Scientist: The target is pimeloyl-[acyl-carrier protein] methyl ester esterase from Photobacterium profundum.

Target sequence: MTTALCWQTEGQGSDLVLIHGWGMNGAVWQQLLPLLTPFYRVHWVDMPGYGHSHDISADSIEEMAQLLLDKSPISATWLGWSLGGLVATQAALLAPERVTRLVTVASSPRFAAEGTWRGIQPQVLDDFRRQLGDDFQLTVERFLALQAMGSPTARQDIKLLKQAVLSRPQPNPEALSIGLRLLADVDLRAQLGDITQPWLRLYGRLDGLVPAKVAKDMDQLAPQSCRQIFAAASHAPFISHPEEFVQTLKDFIK

Starting minibinder: MDPLEAHDELFRLFQKAMFQPGVDPEEILKEMKKIVDDFPADDDEEDKKFKKNFEEFVEIFEEMFI

Predicted structure:
Amino acid sequence: MTTALCWQTEGQGSDLVLIHGWGMNGAVWQQLLPLLTPFYRVHWVDMPGYGHSHDISADSIEEMAQLLLDKSPISATWLGWSLGGLVATQAALLAPERVTRLVTVASSPRFAAEGTWRGIQPQVLDDFRRQLGDDFQLTVERFLALQAMGSPTARQDIKLLKQAVLSRPQPNPEALSIGLRLLADVDLRAQLGDITQPWLRLYGRLDGLVPAKVAKDMDQLAPQSCRQIFAAASHAPFISHPEEFVQTLKDFIK
Amino acid sequence: MDPLEAHDELFRLFQKAMFQPGVDPEEILKEMKKIVDDFPADDDEEDKKFKKNFEEFVEIFEEMFI
Repeated sequence: MTTALCWQTEGQGSDLVLIHGWGMNGAVWQQLLPLLTPFYRVHWVDMPGYGHSHDISADSIEEMAQLLLDKSPISATWLGWSLGGLVATQAALLAPERVTRLVTVASSPRFAAEGTWRGIQPQVLDDFRRQLGDDFQLTVERFLALQAMGSPTARQDIKLLKQAVLSRPQPNPEALSIGLRLLADVDLRAQLGDITQPWLRLYGRLDGLVPAKVAKDMDQLAPQSCRQIFAAASHAPFISHPEEFVQTLKDFIK
Repeated sequence: MDPLEAHDELFRLFQKAMFQPGVDPEEILKEMKKIVDDFPADDDEEDKKFKKNFEEFVEIFEEMFI
């Protein structure tokens, strides 16, 4: 097997794995790294189909999690942002001895709305997939704006996210489409009780993709987890509030 | 009006402009502006910050769709 995901590693200390969200790549962490690497050995990855891993395919959250596990440190805290939170959660279920702490950021066990479960309307996800086929660059740009909505630094947040996307090879169009299907179809809610390791759930209060009610409903589904809500943040609290974000991680990981 | 309610409405309108066939973005912009204009921020410094942030996002919408 000669194809491997693009991983980068810096810093000293306990191992910390960072997993980006849909449409992004590992460069999204660039401004956070100087705040983390003095305290942790930080590993960040381009997920299958994104950035420098653009030629690697995966069709399910389970396959993505397994590909990451194959090259990750033997024991680490795993932090997943958005879609990456589903991957991190799946990895914690598959290999609980490897994923010793779980951190999910602006993520949900089920992104698609259902009944009283708040989330992205299924029709919106279908519409995203259609528009992606017509003009994927415009679709990604509009998605970045939705992520930043309500942030006190929205223009800067959009700029930083856009710079990260443009700094590496464009995502594989098939990977983008698969990612939207996974956001529409994956539901890990029934499996959350099997997560026994320490788990910190992080949210932005103004996140429109993972509404604040999800954070409250998750208290019932995962009563063993801890949560923190960034009152002024949207979908990317590590972009808009990097120092507060890192302090929250340090308090959890110790 | 709760900032979360205003946010939810603005978010819904953005999605409508992106995806719903036959939607006129200028009509969406009018609806967004009304929500932001009607958001009460006279007595609360935190609400003033939210209103300013919402105004900026409406400007971003206008730049992208108009």

Colleague: All structures and outcomes here are computed rather than measured, so they may be mistaken.

Scientist: What do the binder swaps Glu56→Ala and Glu63→Ile do?

Colleague: They are predicted to destabilize the complex greatly. Both glutamates form salt bridges with target Arg155, and without them the binder cannot be placed reliably, perhaps because that positive charge loses two partners.

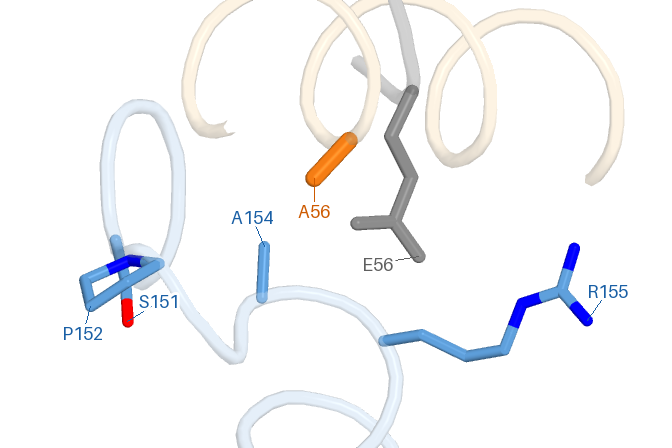
Glu56→Ala near target Pro152 and Arg155, with the old side chain gray, the new one orange and target residues blue. Each close-up shows one of several predicted models, with close polar atoms joined by dashes; the text counts only contacts that most of the models share.

Scientist: And His7→Met, Met18→Trp and Ile60→Tyr?

Colleague: That variant is far inferior by the score. Originally, these binder residues touch target Leu206, Phe128 and Ile158, respectively. No dependable pose emerges afterward; the two large rings may crowd the interface.

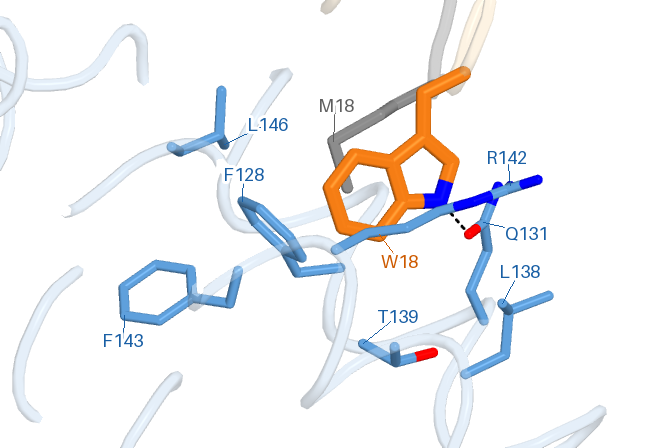
Met18→Trp among target Phe128, Arg142 and Leu146.

Scientist: What about Phe14→Tyr with Gln15→Lys?

Colleague: The pair is predicted to stabilize the complex, and this becomes the working design. Both positions keep touching target Leu146, while the tyrosine adds a hydrogen bond to the target backbone at Arg142 and the lysine adds one at Gly208. Their polar tips plausibly anchor the existing packing, though neither earns the credit alone.

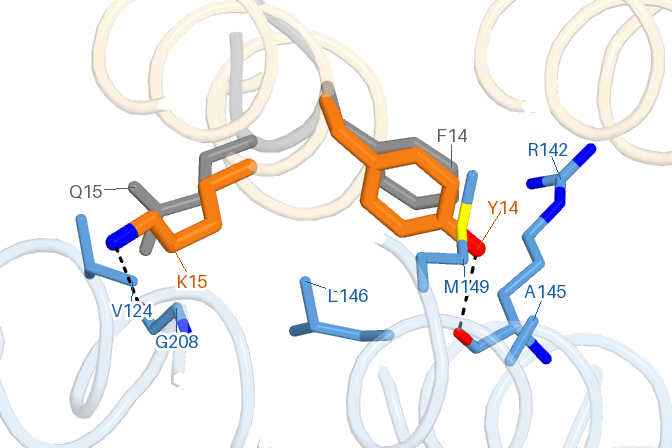
Phe14→Tyr and Gln15→Lys with target Arg142, Leu146 and Gly208.

Scientist: From there, how do Asn53→Thr and Glu56→Gln fare?

Colleague: They are predicted to be harmful. The binder shifts, and its position 53 trades packing against target Pro152 for a hydrogen bond to target Arg155. The neutral glutamine loses the salt bridge and only grazes that arginine. The shifted pose may simply fit less well, and neither swap can be blamed alone.

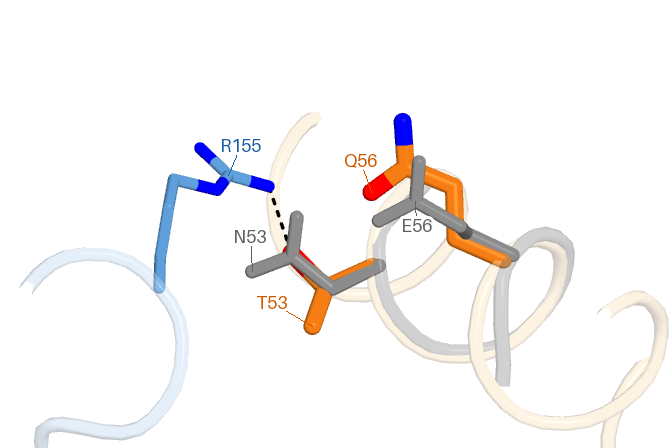
Glu56→Gln and Asn53→Thr near target Arg155, with the old binder overlaid on the new pose.

Scientist: And Phe50→Lys with Ile60→His?

Colleague: By the score, that is inferior. Binder position 50 loses its faint contacts. In an altered pose, the histidine meets target Ala145 instead of Met149, Arg155 and Ile158, a patch that may prefer isoleucine's hydrocarbon.

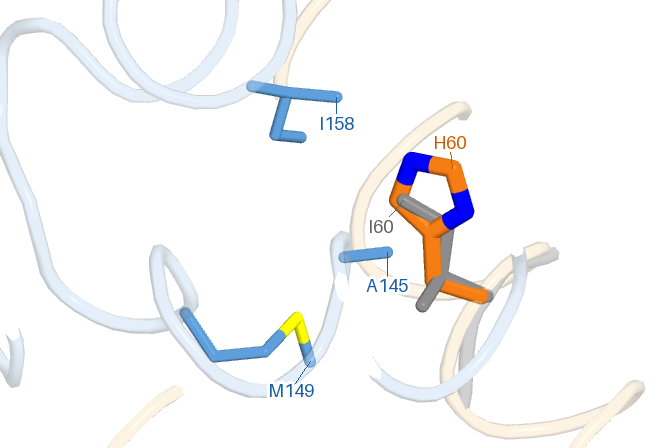
Ile60→His near target Ala145, Met149 and Ile158, with the old binder overlaid on the new pose.

Scientist: What happens with His7→Tyr and Phe19→Ala?

Colleague: They are predicted to be very harmful. In the working design, the histidine hydrogen-bonds to the backbone of target Leu206, and the phenylalanine covers target Val124, Phe128 and Leu146. The variant has no convincing placement, and alanine is probably too small for that greasy surface.

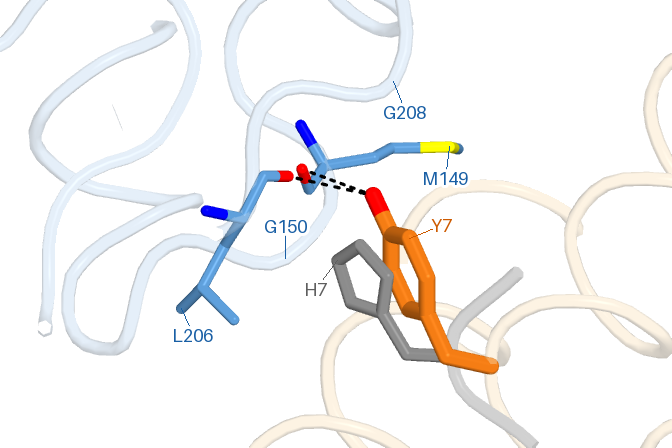
His7→Tyr beside target Met149 and Leu206.

Scientist: How about Leu4→Trp, Glu56→Asn and Ile60→Trp?

Colleague: Together they are predicted to destabilize the complex severely. The leucine only brushes target Leu206, but the glutamate and isoleucine both engage target Arg155. Added bulk could matter, though the pose is too uncertain to tell.

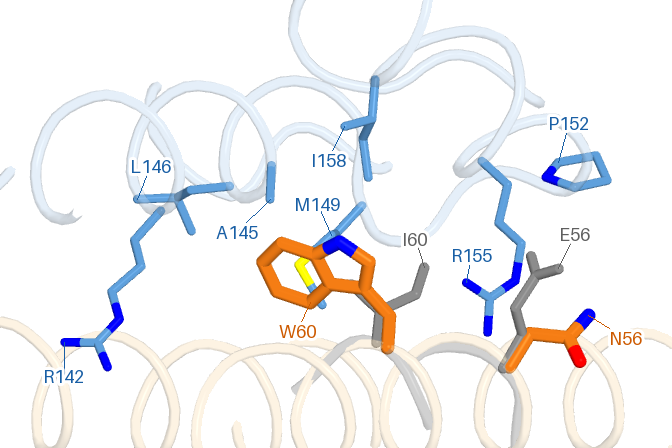
Ile60→Trp and Glu56→Asn near target Met149, Arg155 and Ile158, with the variant overlaid on the earlier pose.

Scientist: And His7→Tyr, Phe11→Gln and Met18→Thr?

Colleague: The result is far inferior by the score. The tyrosine touches target Gly150, while the glutamine takes over hydrogen bonding to target Leu206 but gives up phenylalanine's packing against target Leu146 and Met149. The threonine loses hold of the patch around target Phe128. Reduced hydrophobic contact there is a likely cost.

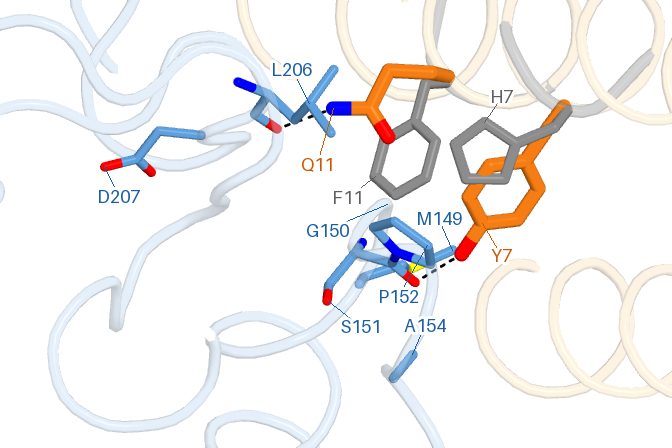
Phe11→Gln and His7→Tyr near target Gly150 and Leu206, with the old binder overlaid on the new pose.

Scientist: What of Lys15→Gln, Phe57→Ile and Phe65→Met?

Colleague: This set is predicted to be harmful. Binder positions 57 and 65 still touch target Met149 and Arg142, respectively. However, the hydrogen bonds from binder positions 14 and 15 both vanish, which may explain the decline.

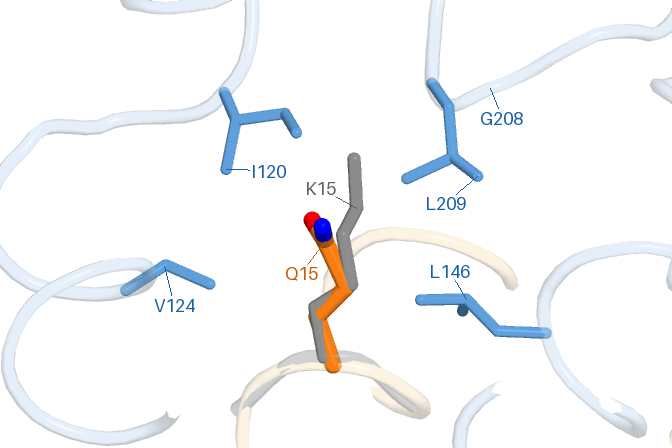
Lys15→Gln among target Val124, Leu146 and Gly208.

Scientist: Suppose the swaps are Met18→Leu, Asp42→Gly and Phe57→Met?

Colleague: They are predicted to be harmless, but bring no gain and are not kept. The leucine retains contact with target Phe128, Arg142 and Phe143, and the new methionine with target Met149, suggesting that both sites accept another hydrophobic shape. Binder loop position 42 has no lasting target contact either way.

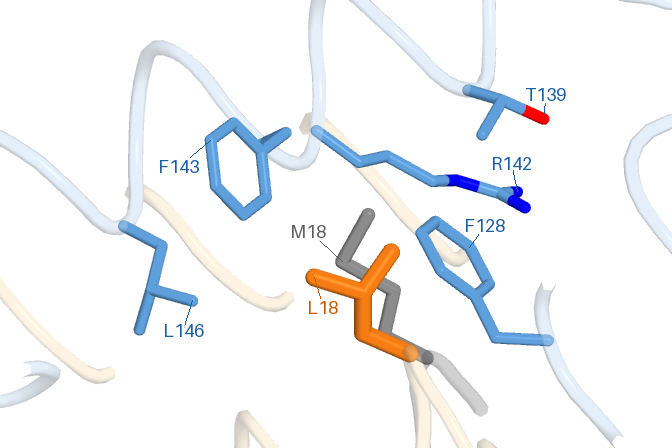
Met18→Leu among target Phe128, Arg142 and Phe143.

Scientist: What do Met18→Val, Phe19→Tyr and Ile60→Trp do?

Colleague: They are predicted to destabilize the complex greatly. The original residues cover the hydrophobic patches around target Phe128 and Ile158. Reshaping both contacts at once may spoil the fit, but no reliable pose shows how.

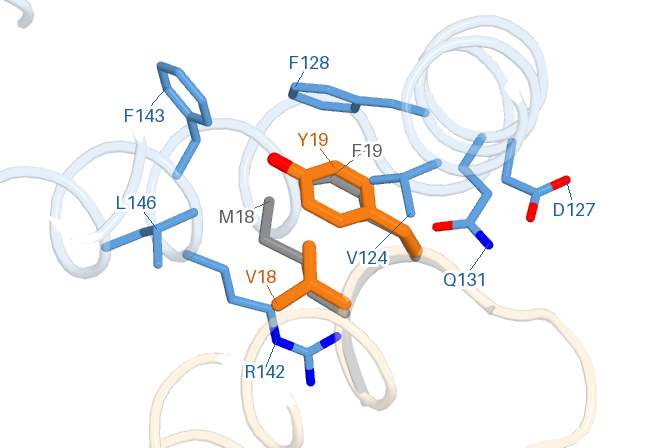
Phe19→Tyr and Met18→Val near target Val124 and Phe128, with the variant overlaid on the earlier pose.

Scientist: And Glu56→Asp with Met64→Leu?

Colleague: The variant is about level by the score, so the working design stands. The leucine preserves methionine's packing and backbone hydrogen bond with target Arg142. The shorter aspartate hardly reaches target Arg155, so this particular salt bridge seems dispensable.

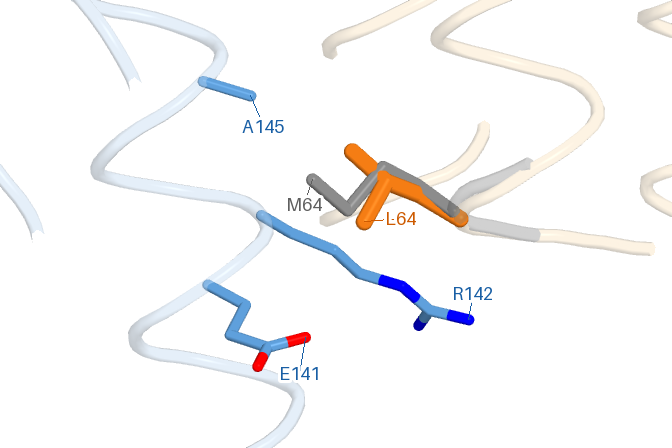
Met64→Leu beside target Glu141, Arg142 and Ala145.

Scientist: What about His7→Ala and Phe19→Tyr?

Colleague: That pair is predicted to be very harmful. Alanine loses the hydrogen bond to target Leu206. The binder sits differently, with the tyrosine leaving the target's Phe128 patch to bond with the backbone of target Gly208 and Leu209. These new bonds apparently do not compensate.

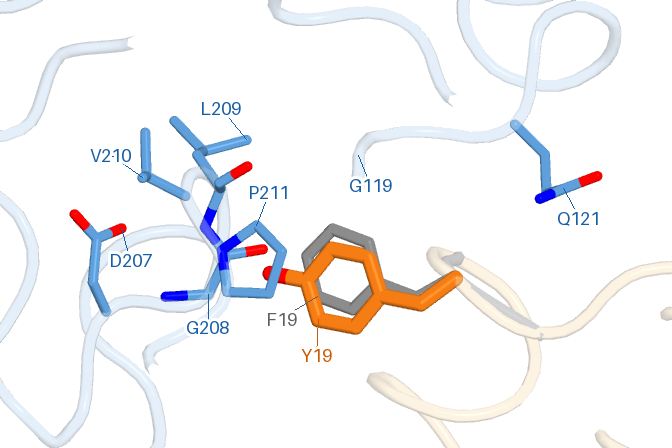
Phe19→Tyr near target Gly208, Leu209 and Pro211, with the old binder overlaid on the new pose.

Scientist: And Phe11→Ile, Glu56→Thr and Met64→Leu?

Colleague: These are predicted to be helpful, and all enter the working design. The isoleucine keeps only target Gly208 from phenylalanine's contacts, the threonine gives up the salt bridge to target Arg155, and the leucine still holds target Arg142. Elsewhere, target Arg205 gains packing from binder Leu4 and a salt bridge from binder Asp8. That may supply the benefit, which the swapped residues' own contacts do not explain.

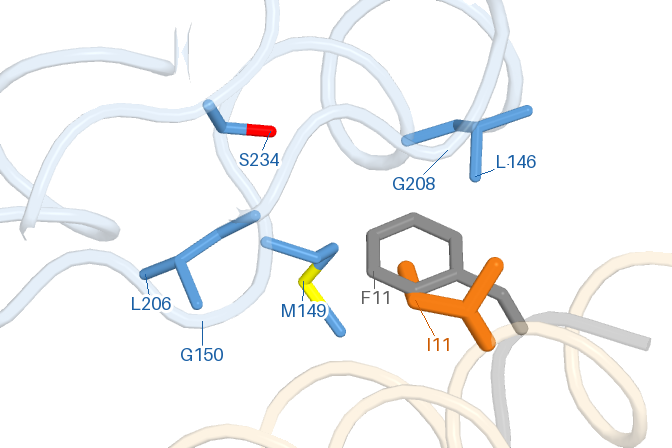
Phe11→Ile near target Leu146, Met149 and Gly208.

Scientist: How do Ala6→Val and Phe57→Met compare?

Colleague: They are predicted to be harmless, with no real gain, and are not kept. Binder position 6 stays off the interface, while the methionine maintains contact with target Met149 and adds Gly150.

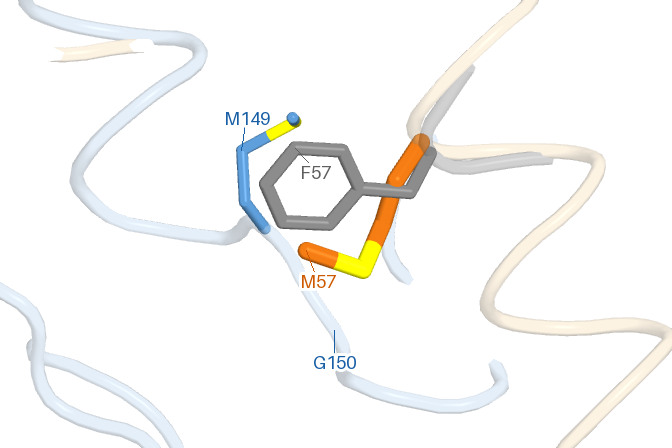
Phe57→Met beside target Met149 and Gly150.

Scientist: And His7→Asn, Pro21→Leu and Glu59→Phe?

Colleague: By the score, the variant is far inferior. The asparagine touches target Leu206 without the hydrogen bond, and the leucine loses proline's contact with target Asp127. The phenylalanine rests against target Arg155, but the salt bridges there from binder positions 59 and 63 both disappear. Packing alone seems a poor substitute.

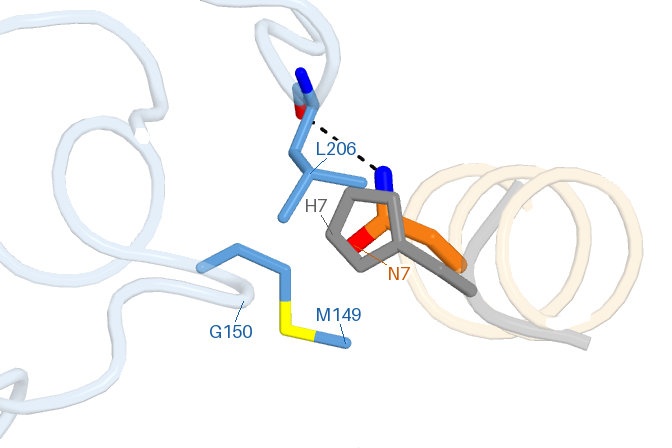
His7→Asn near target Met149, Gly150 and Leu206.

Scientist: Which design is best overall?

Colleague: The one carrying Phe11→Ile, Phe14→Tyr, Gln15→Lys, Glu56→Thr and Met64→Leu, which is far superior to the start by the score.

Its sequence: MDPLEAHDELIRLYKKAMFQPGVDPEEILKEMKKIVDDFPADDDEEDKKFKKNFETFVEIFEELFI

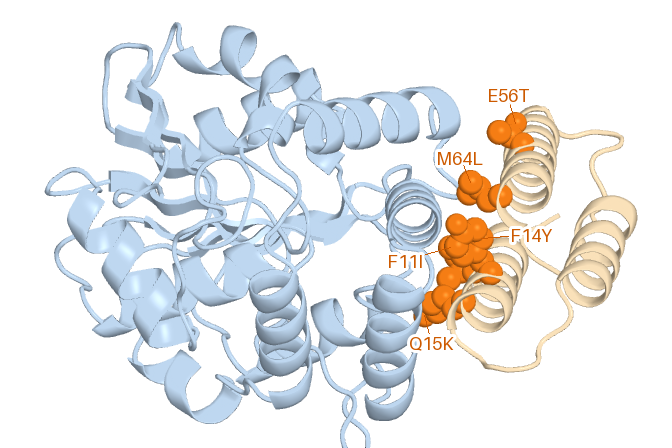
The final complex, with the target pale blue, the binder pale orange and side chains that differ from the start as orange spheres.

Scientist: What does this target want from a binder?

Colleague: On the binder's first helix, the predictions favor His7, Tyr14 and Lys15 for hydrogen bonds to the target backbone. They favor Met or Leu at binder position 18 and Phe at 19 against the target's Phe128 patch, a hydrophobic residue at binder position 11, and binder Leu4 and Asp8 beside target Arg205.

On the third helix, they favor binder Glu59 and Glu63 around target Arg155, while binder position 56 need not be acidic. Hydrophobic side chains suit binder positions 57 and 60 near target Met149, and 64 and 65 along target Arg142.

They argue against replacing binder His7 or Phe19, putting a ring at binder position 60, or stripping several acidic partners from target Arg155. Because the swaps come in groups, each single-position preference remains an inference.